Scientist: The surface this nanobody covers is a patch of strands, loops and a little helix on a DUF4258 domain-containing protein from Actinomycetota.

The target is: MVFVLERIHARHPELRAEDVAHAWEHAIVSAARSDARPFEYLAVGYDARGRLIEMVGRANENGDWVIWHAFTPPTPKARRELGLE

The starting binder is: QVQLAESGGGLVQAGGSLRLSCAASGRTFSLDVMGWFRQAPGKERDFVAGINAINGGTYYADSVKGRFTITRDNYKNTLYLQMDSLKPEDTAVYYCKGQIVTRNPMRAEIVWGQGTLVTVSS

Numbering is sequential along each chain, with no antibody scheme. How do they meet?

Colleague: The binder's CDR3 runs across target Trp24, Glu25 and Trp65, while CDR1, CDR2 and some framework residues gather around target Pro38, Phe39 and Tyr41. Every structure here is computed, as is every verdict on whether binding rises, falls or holds.

Scientist: Take a binder candidate with asparagine 55 to threonine and glutamine 99 to asparagine. How does affinity respond?

Colleague: Predicted affinity drops sharply, and no reliable pose emerges. Asn55 only grazes target Ser34, while Gln99 rests against target Phe39. A shorter side chain at 99 may fall short of that ring, but either edit could be responsible.

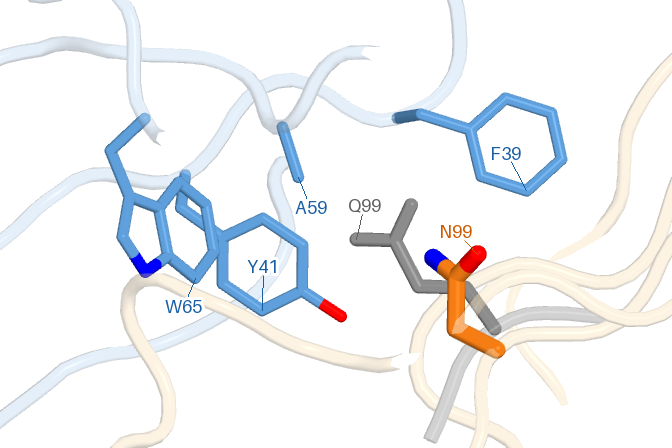
Glutamine 99 to asparagine, overlaid on the earlier pose near target Phe39 and Tyr41, with the old side chain gray, the new one orange and target residues blue. The close-ups each come from a single predicted structure, whose polar contacts are dashed; the text follows the consensus of the predictions, so the two can differ.

Scientist: True or false: glutamine 99 to isoleucine with asparagine 104 to arginine costs some binding.

Colleague: False; it gains predicted binding and becomes the incumbent. Ile99 keeps the contact with target Phe39, and a hydrocarbon side chain plausibly suits that ring better than an amide. Arg104 just brushes target Glu25 and Ala27. Some contacts elsewhere disappear, and the credit can't be divided.

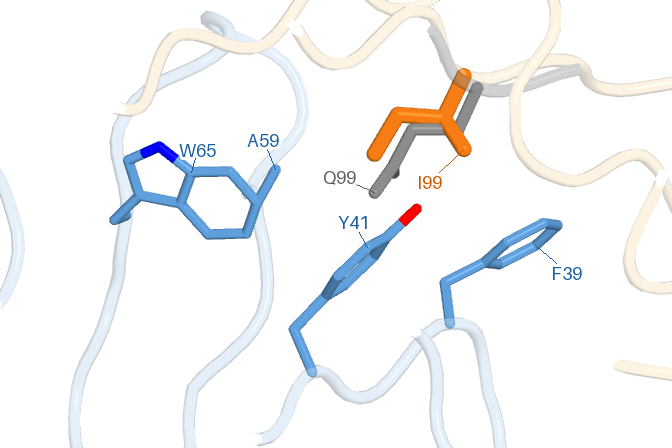
Glutamine 99 to isoleucine, beside target Phe39, Tyr41 and Trp65.

Scientist: If the binder carried valine 33 to tyrosine and lysine 97 to tryptophan, would it bind more strongly?

Colleague: No, it is expected to weaken greatly. Tyr33 extends beyond target Phe39 to Ala32, Pro38 and Tyr41, and hydrogen-bonds to the target's Arg33 backbone. But Trp97 gives up lysine's salt bridge to target Glu61, and binder Trp112 loses its hydrogen bond there too. Those polar losses may outweigh the extra packing.

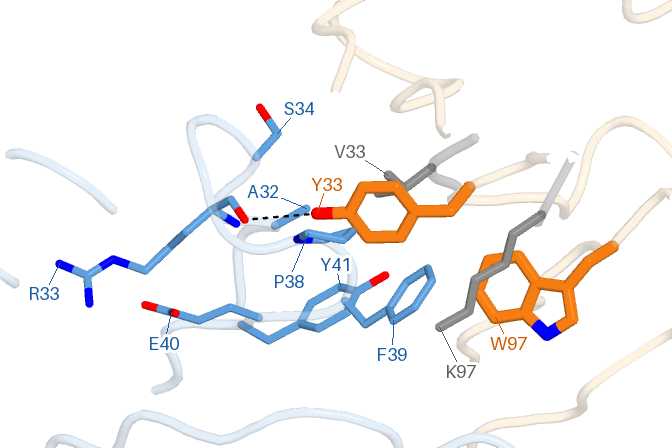
Valine 33 to tyrosine and lysine 97 to tryptophan, around target Pro38, Phe39 and Tyr41.

Scientist: Is it a worse binder than the incumbent after tyrosine 59 to tryptophan and alanine 108 to serine?

Colleague: Yes, it is predicted to bind worse. Tyr59 lies against target Ser34; Trp59 adds hydrogen bonds to the backbone there and at target Arg33. Ser108 stays on target Trp65 and bonds to the target's Gly63 backbone. Binder Phe47 leaves target Arg37, but the contacts don't really explain the decline.

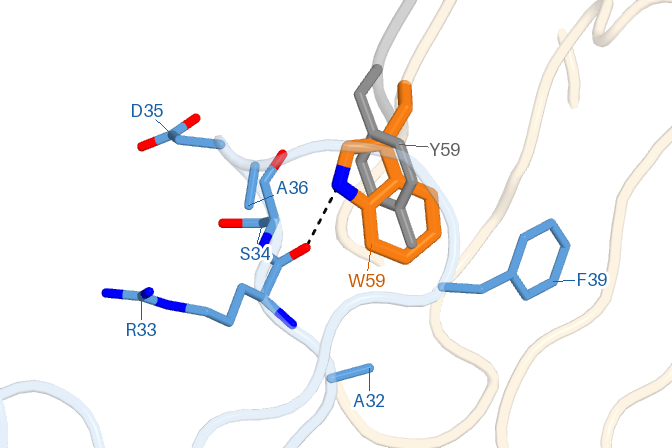
Tyrosine 59 to tryptophan, near target Arg33 and Ser34.

Scientist: Is the candidate with threonine 58 to aspartate and valine 101 to proline worse at binding?

Colleague: Yes, far worse in the prediction, with no dependable pose. Thr58 has no stable contact, whereas Val101 nestles against target Tyr41 and Trp65. Proline could distort CDR3 there, though the new charge at 58 may also matter.

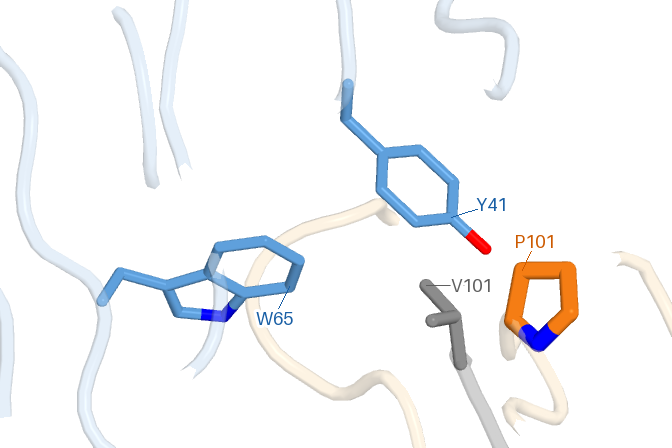
Valine 101 to proline, beside target Tyr41 and Trp65.

Scientist: Evaluate aspartate 32 to glutamate together with methionine 106 to leucine.

Colleague: Computed affinity increases, so both edits carry forward. Glu32 keeps the hydrogen bond to target Tyr41, though not aspartate's packing. Leu106, like methionine, sits against target Trp24, Ser30 and Trp65, with its backbone bonded to target Glu25 and Trp65. Both edits preserve the chemistry, and the contacts leave the gain unexplained.

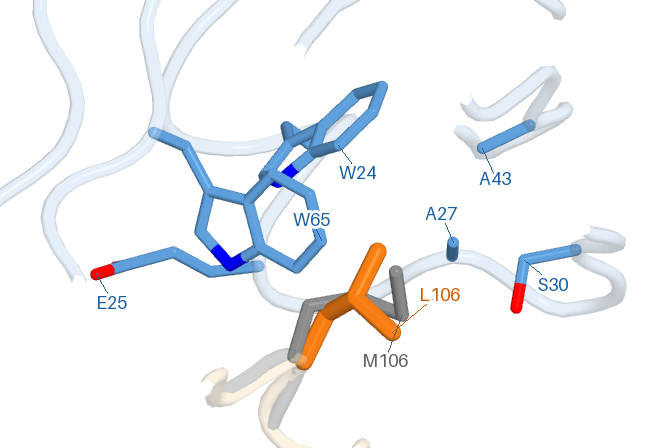
Methionine 106 to leucine, among target Trp24, Glu25, Ser30 and Trp65.

Scientist: True or false: arginine 104 to proline with isoleucine 110 to glutamate loses binding.

Colleague: True; the predicted loss is large, and the pose becomes uncertain. Arg104 only skims the target, but Ile110 leans on target Glu61. Glutamate there would put like charges together, and proline might also bend the loop unfavorably.

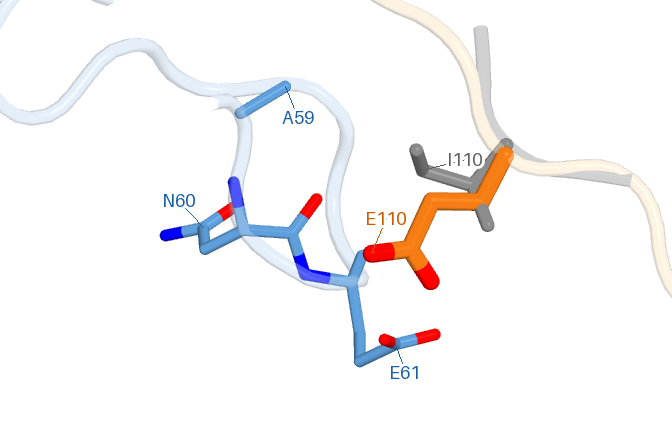
Isoleucine 110 to glutamate, overlaid on the earlier pose near target Asn60 and Glu61.

Scientist: Would proline 105 to glutamate and leucine 106 to proline strengthen binding?

Colleague: No, modelled binding weakens drastically, with no trustworthy placement. Pro105 rests on target Glu25, which could repel a glutamate. Proline at 106 lacks a backbone amide hydrogen, so it may disrupt the backbone pairing with that same residue, besides offering less side chain to the target's tryptophans.

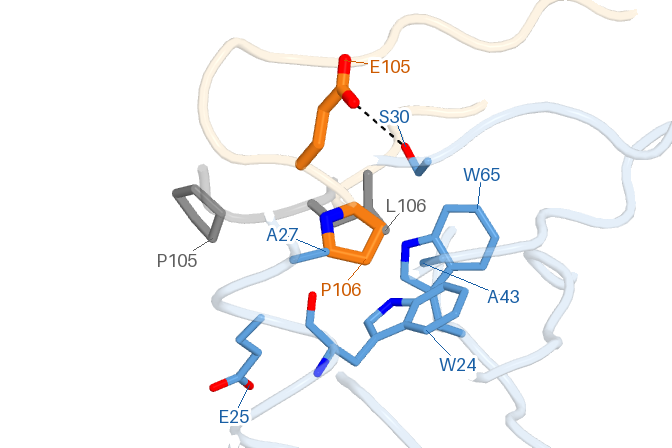
Leucine 106 to proline and proline 105 to glutamate, near target Trp24, Glu25 and Trp65.

Scientist: Does the binder fall behind the incumbent with valine 33 to lysine and asparagine 55 to threonine?

Colleague: Yes, it is predicted to bind much worse, and it finds no convincing pose. Val33 touches target Phe39 and Tyr41, an awkward setting for a charge. Yet threonine 55 has now appeared in two candidates without a clear pose, so it is also suspect, despite asparagine's faint contact.

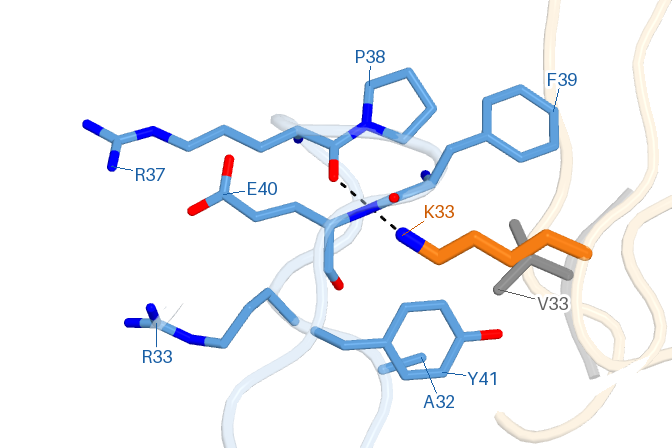
Valine 33 to lysine, near target Pro38, Phe39 and Tyr41.

Scientist: Is the candidate with threonine 58 to leucine and valine 101 to methionine the poorer binder?

Colleague: Yes, by a wide computed margin, again without a settled pose. Methionine is hydrophobic, so perhaps the spot against target Tyr41 and Trp65 needs valine's compact, branched shape. But both edits at 101 come paired with edits at 58, which could matter without touching the target.

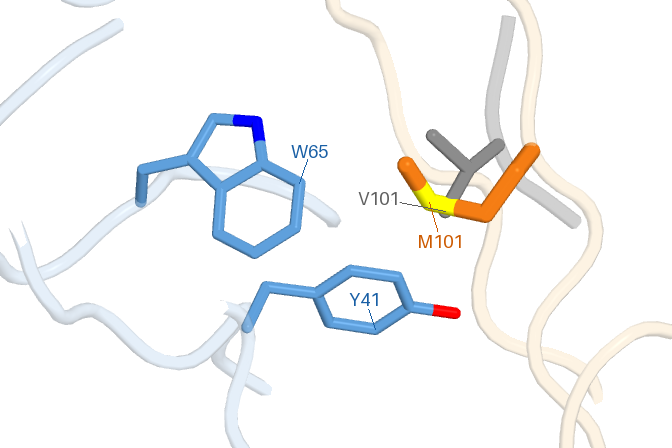
Valine 101 to methionine, beside target Tyr41 and Trp65.

Scientist: What do tyrosine 59 to phenylalanine and alanine 108 to glycine do to affinity?

Colleague: Predicted affinity decreases steeply. Tyr59 lies on target Arg37 and Pro38 in this incumbent, while Phe59 meets Ala36 instead. Without alanine's methyl, Gly108 hardly reaches target Trp65. The binder's Arg107 salt bridge to target Glu25 and Ile110 contact with target Glu61 also go, suggesting a looser CDR3.

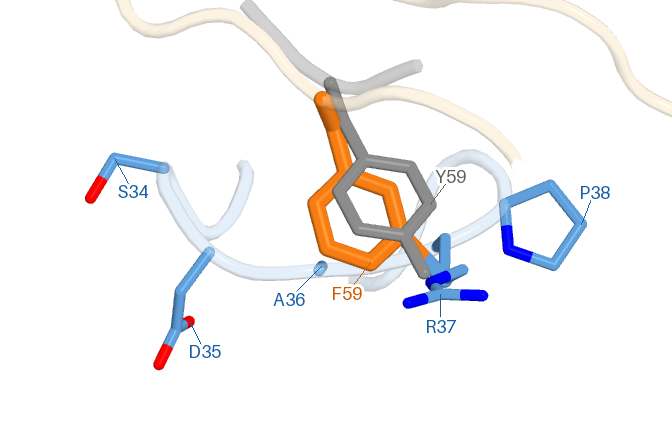
Tyrosine 59 to phenylalanine, along target Ala36, Arg37 and Pro38.

Scientist: True or false: asparagine 52 to methionine with isoleucine 99 to valine sacrifices binding.

Colleague: True, and the expected loss is heavy. Met52 touches target Ala32 but can't replace asparagine's hydrogen bond to its backbone. Val99 keeps target Phe39 but misses Tyr41, which isoleucine reaches in the incumbent. Either loss could contribute.

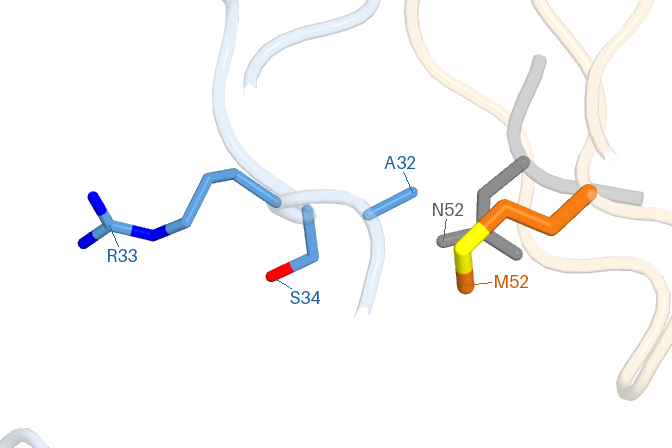
Asparagine 52 to methionine, near target Ala32, Arg33 and Ser34.

Scientist: With glutamate 32 to glutamine and tyrosine 59 to serine, would binding get stronger?

Colleague: No, it is predicted to get much weaker. Gln32 still hydrogen-bonds to target Tyr41. Ser59 bonds to the target's Ala36 backbone but abandons Arg37 and Pro38, and binder Arg103 loses its bond to target Ser30. All the replacements so far at 59 lack tyrosine's contact with that stretch, which may be significant, though none comes alone.

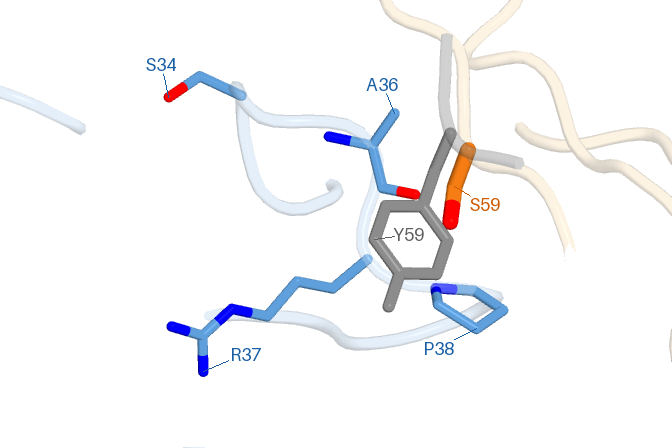
Tyrosine 59 to serine, beside target Ala36, Arg37 and Pro38.

Scientist: Is it a worse binder after glycine 98 to threonine and proline 105 to isoleucine?

Colleague: Yes, modelled binding is worse. Position 98 stays marginal to target Phe39. Ile105 moves from proline's place on target Glu25 to Trp24, Ala27, Ser30 and Trp65. Meanwhile, binder Leu106 loses its backbone pairing with target Glu25, and binder Arg103 its bond to target Ser30. The loop seems to shift, trading hydrogen bonds for packing.

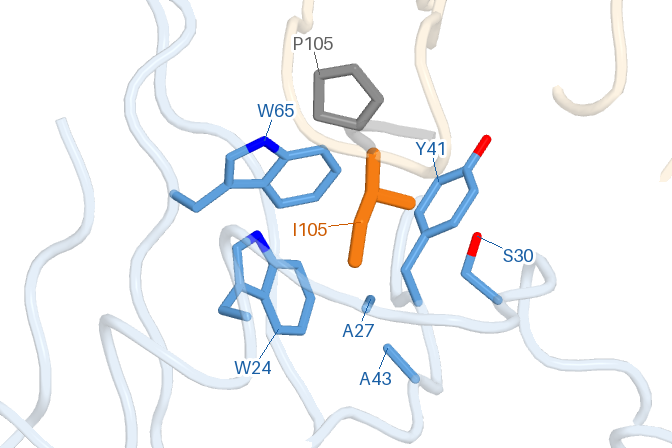
Proline 105 to isoleucine near target Trp24, Ser30 and Trp65, with the old binder overlaid on the new pose.

Scientist: Is the candidate with glycine 57 to arginine and leucine 106 to alanine worse than the incumbent?

Colleague: Yes, it is computed to be far worse, with no credible pose. Alanine probably can't fill the space leucine occupies by target Trp24 and Trp65. Gly57 scarcely meets target Ser34, but a bulky arginine could crowd that spot or strain CDR2.

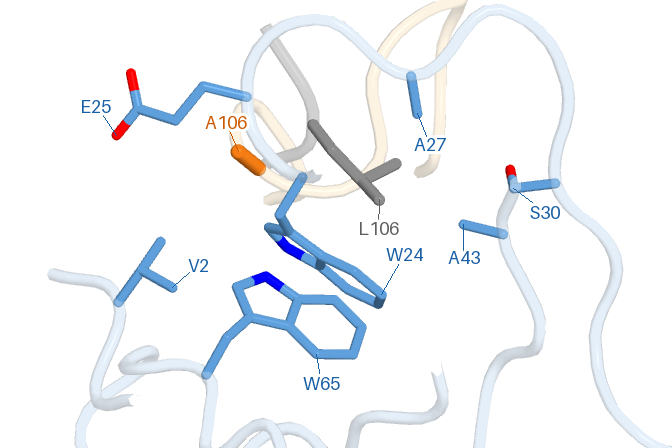
Leucine 106 to alanine, among target Trp24, Ser30 and Trp65.

Scientist: Evaluate alanine 53 to leucine with leucine 106 to methionine.

Colleague: Predicted affinity increases, making this the incumbent. Neither residue at 53 has a consistent target contact. The restored Met106 keeps leucine's interactions and adds packing on target Glu25. Binder Ala108 gains contact with target Gly63, while binder Arg107 loses its salt bridge. Each direction of the swap at 106 accompanies a gain, always with another edit, so neither residue is established as superior.

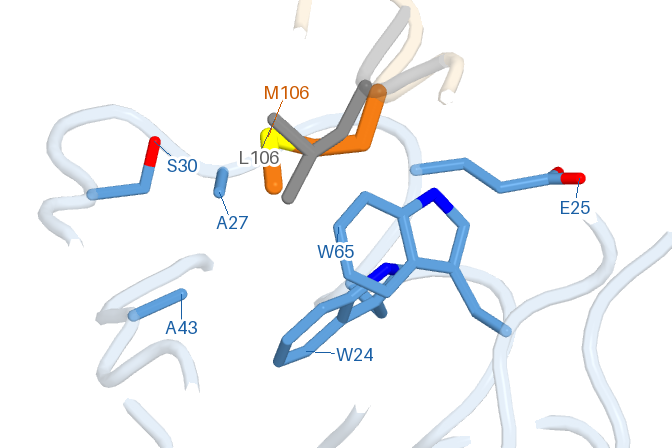
Leucine 106 to methionine, among target Trp24, Glu25, Ser30 and Trp65.

Scientist: True or false: valine 33 to lysine with asparagine 52 to aspartate gives up binding.

Colleague: True; much of the predicted binding is lost. Lys33 keeps valine's contacts with target Pro38 and Phe39 and adds hydrogen bonds to the target backbone. Asp52, however, loses asparagine's bonds to the backbone of target Ala32 and Arg33, plausibly because it lacks the amide donor. Binder Tyr59 also leaves target Arg37. Lysine's charge may still share the blame.

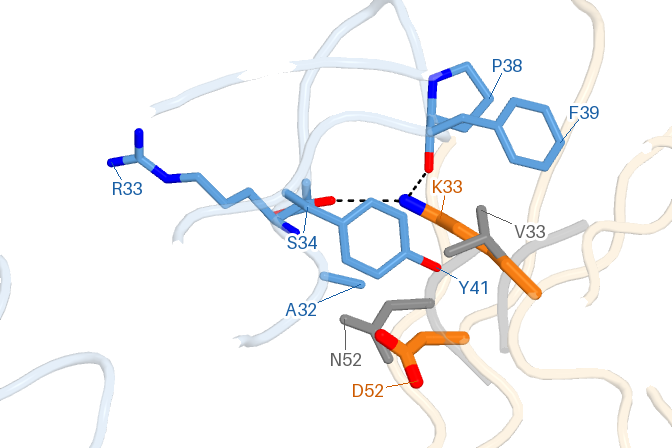
Valine 33 to lysine and asparagine 52 to aspartate, near target Ala32, Arg33, Pro38 and Phe39.

Scientist: Which design comes out best overall?

Colleague: The one carrying Glu32, Leu53, Ile99 and Arg104, with the original Met106 restored. It is predicted to bind far better than the start, with moderate confidence in the interface.

Its sequence is: QVQLAESGGGLVQAGGSLRLSCAASGRTFSLEVMGWFRQAPGKERDFVAGINLINGGTYYADSVKGRFTITRDNYKNTLYLQMDSLKPEDTAVYYCKGIIVTRRPMRAEIVWGQGTLVTVSS

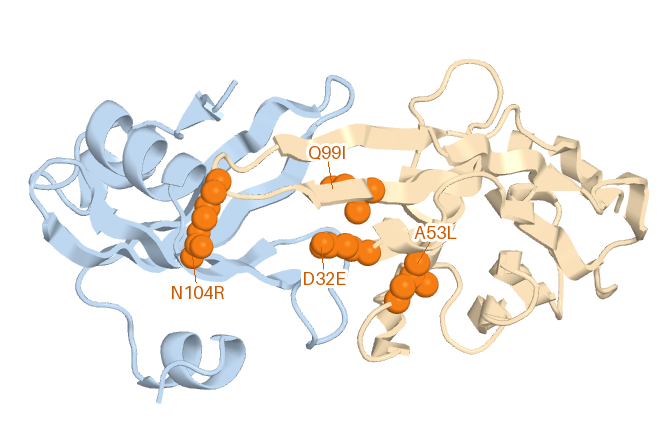
The whole final complex, with the target pale blue, the binder pale orange and side chains that differ from the start as orange spheres.

Scientist: So what does this target want from a binder?

Colleague: The predictions favor hydrophobic cover for its aromatic residues, though paired edits make each preference an inference. Binder Val33, Phe37, Lys97 and Ile99 surround target Phe39. Compact Val101 meets target Tyr41 and Trp65, with Ala108 also on Trp65. Position 106 suits methionine or leucine against target Trp24 and Trp65, its backbone paired with target Glu25.

Around that core, they favor an acid at binder 32 for target Tyr41, asparagine at 52 for the target's Ala32 and Arg33 backbone, and tyrosine at 59 for target Arg37 and Pro38. Binder Arg103, Arg104 and Trp112 supply hydrogen bonds to target Ser30, the Ile28 backbone and Glu61, respectively.

They disfavor new prolines in CDR3, acids facing target Glu25 or Glu61, smaller side chains at binder 99, 106 or 108, and lysine or tyrosine at 33. Extra contacts alone are a poor guide, especially when they come at the expense of existing hydrogen bonds.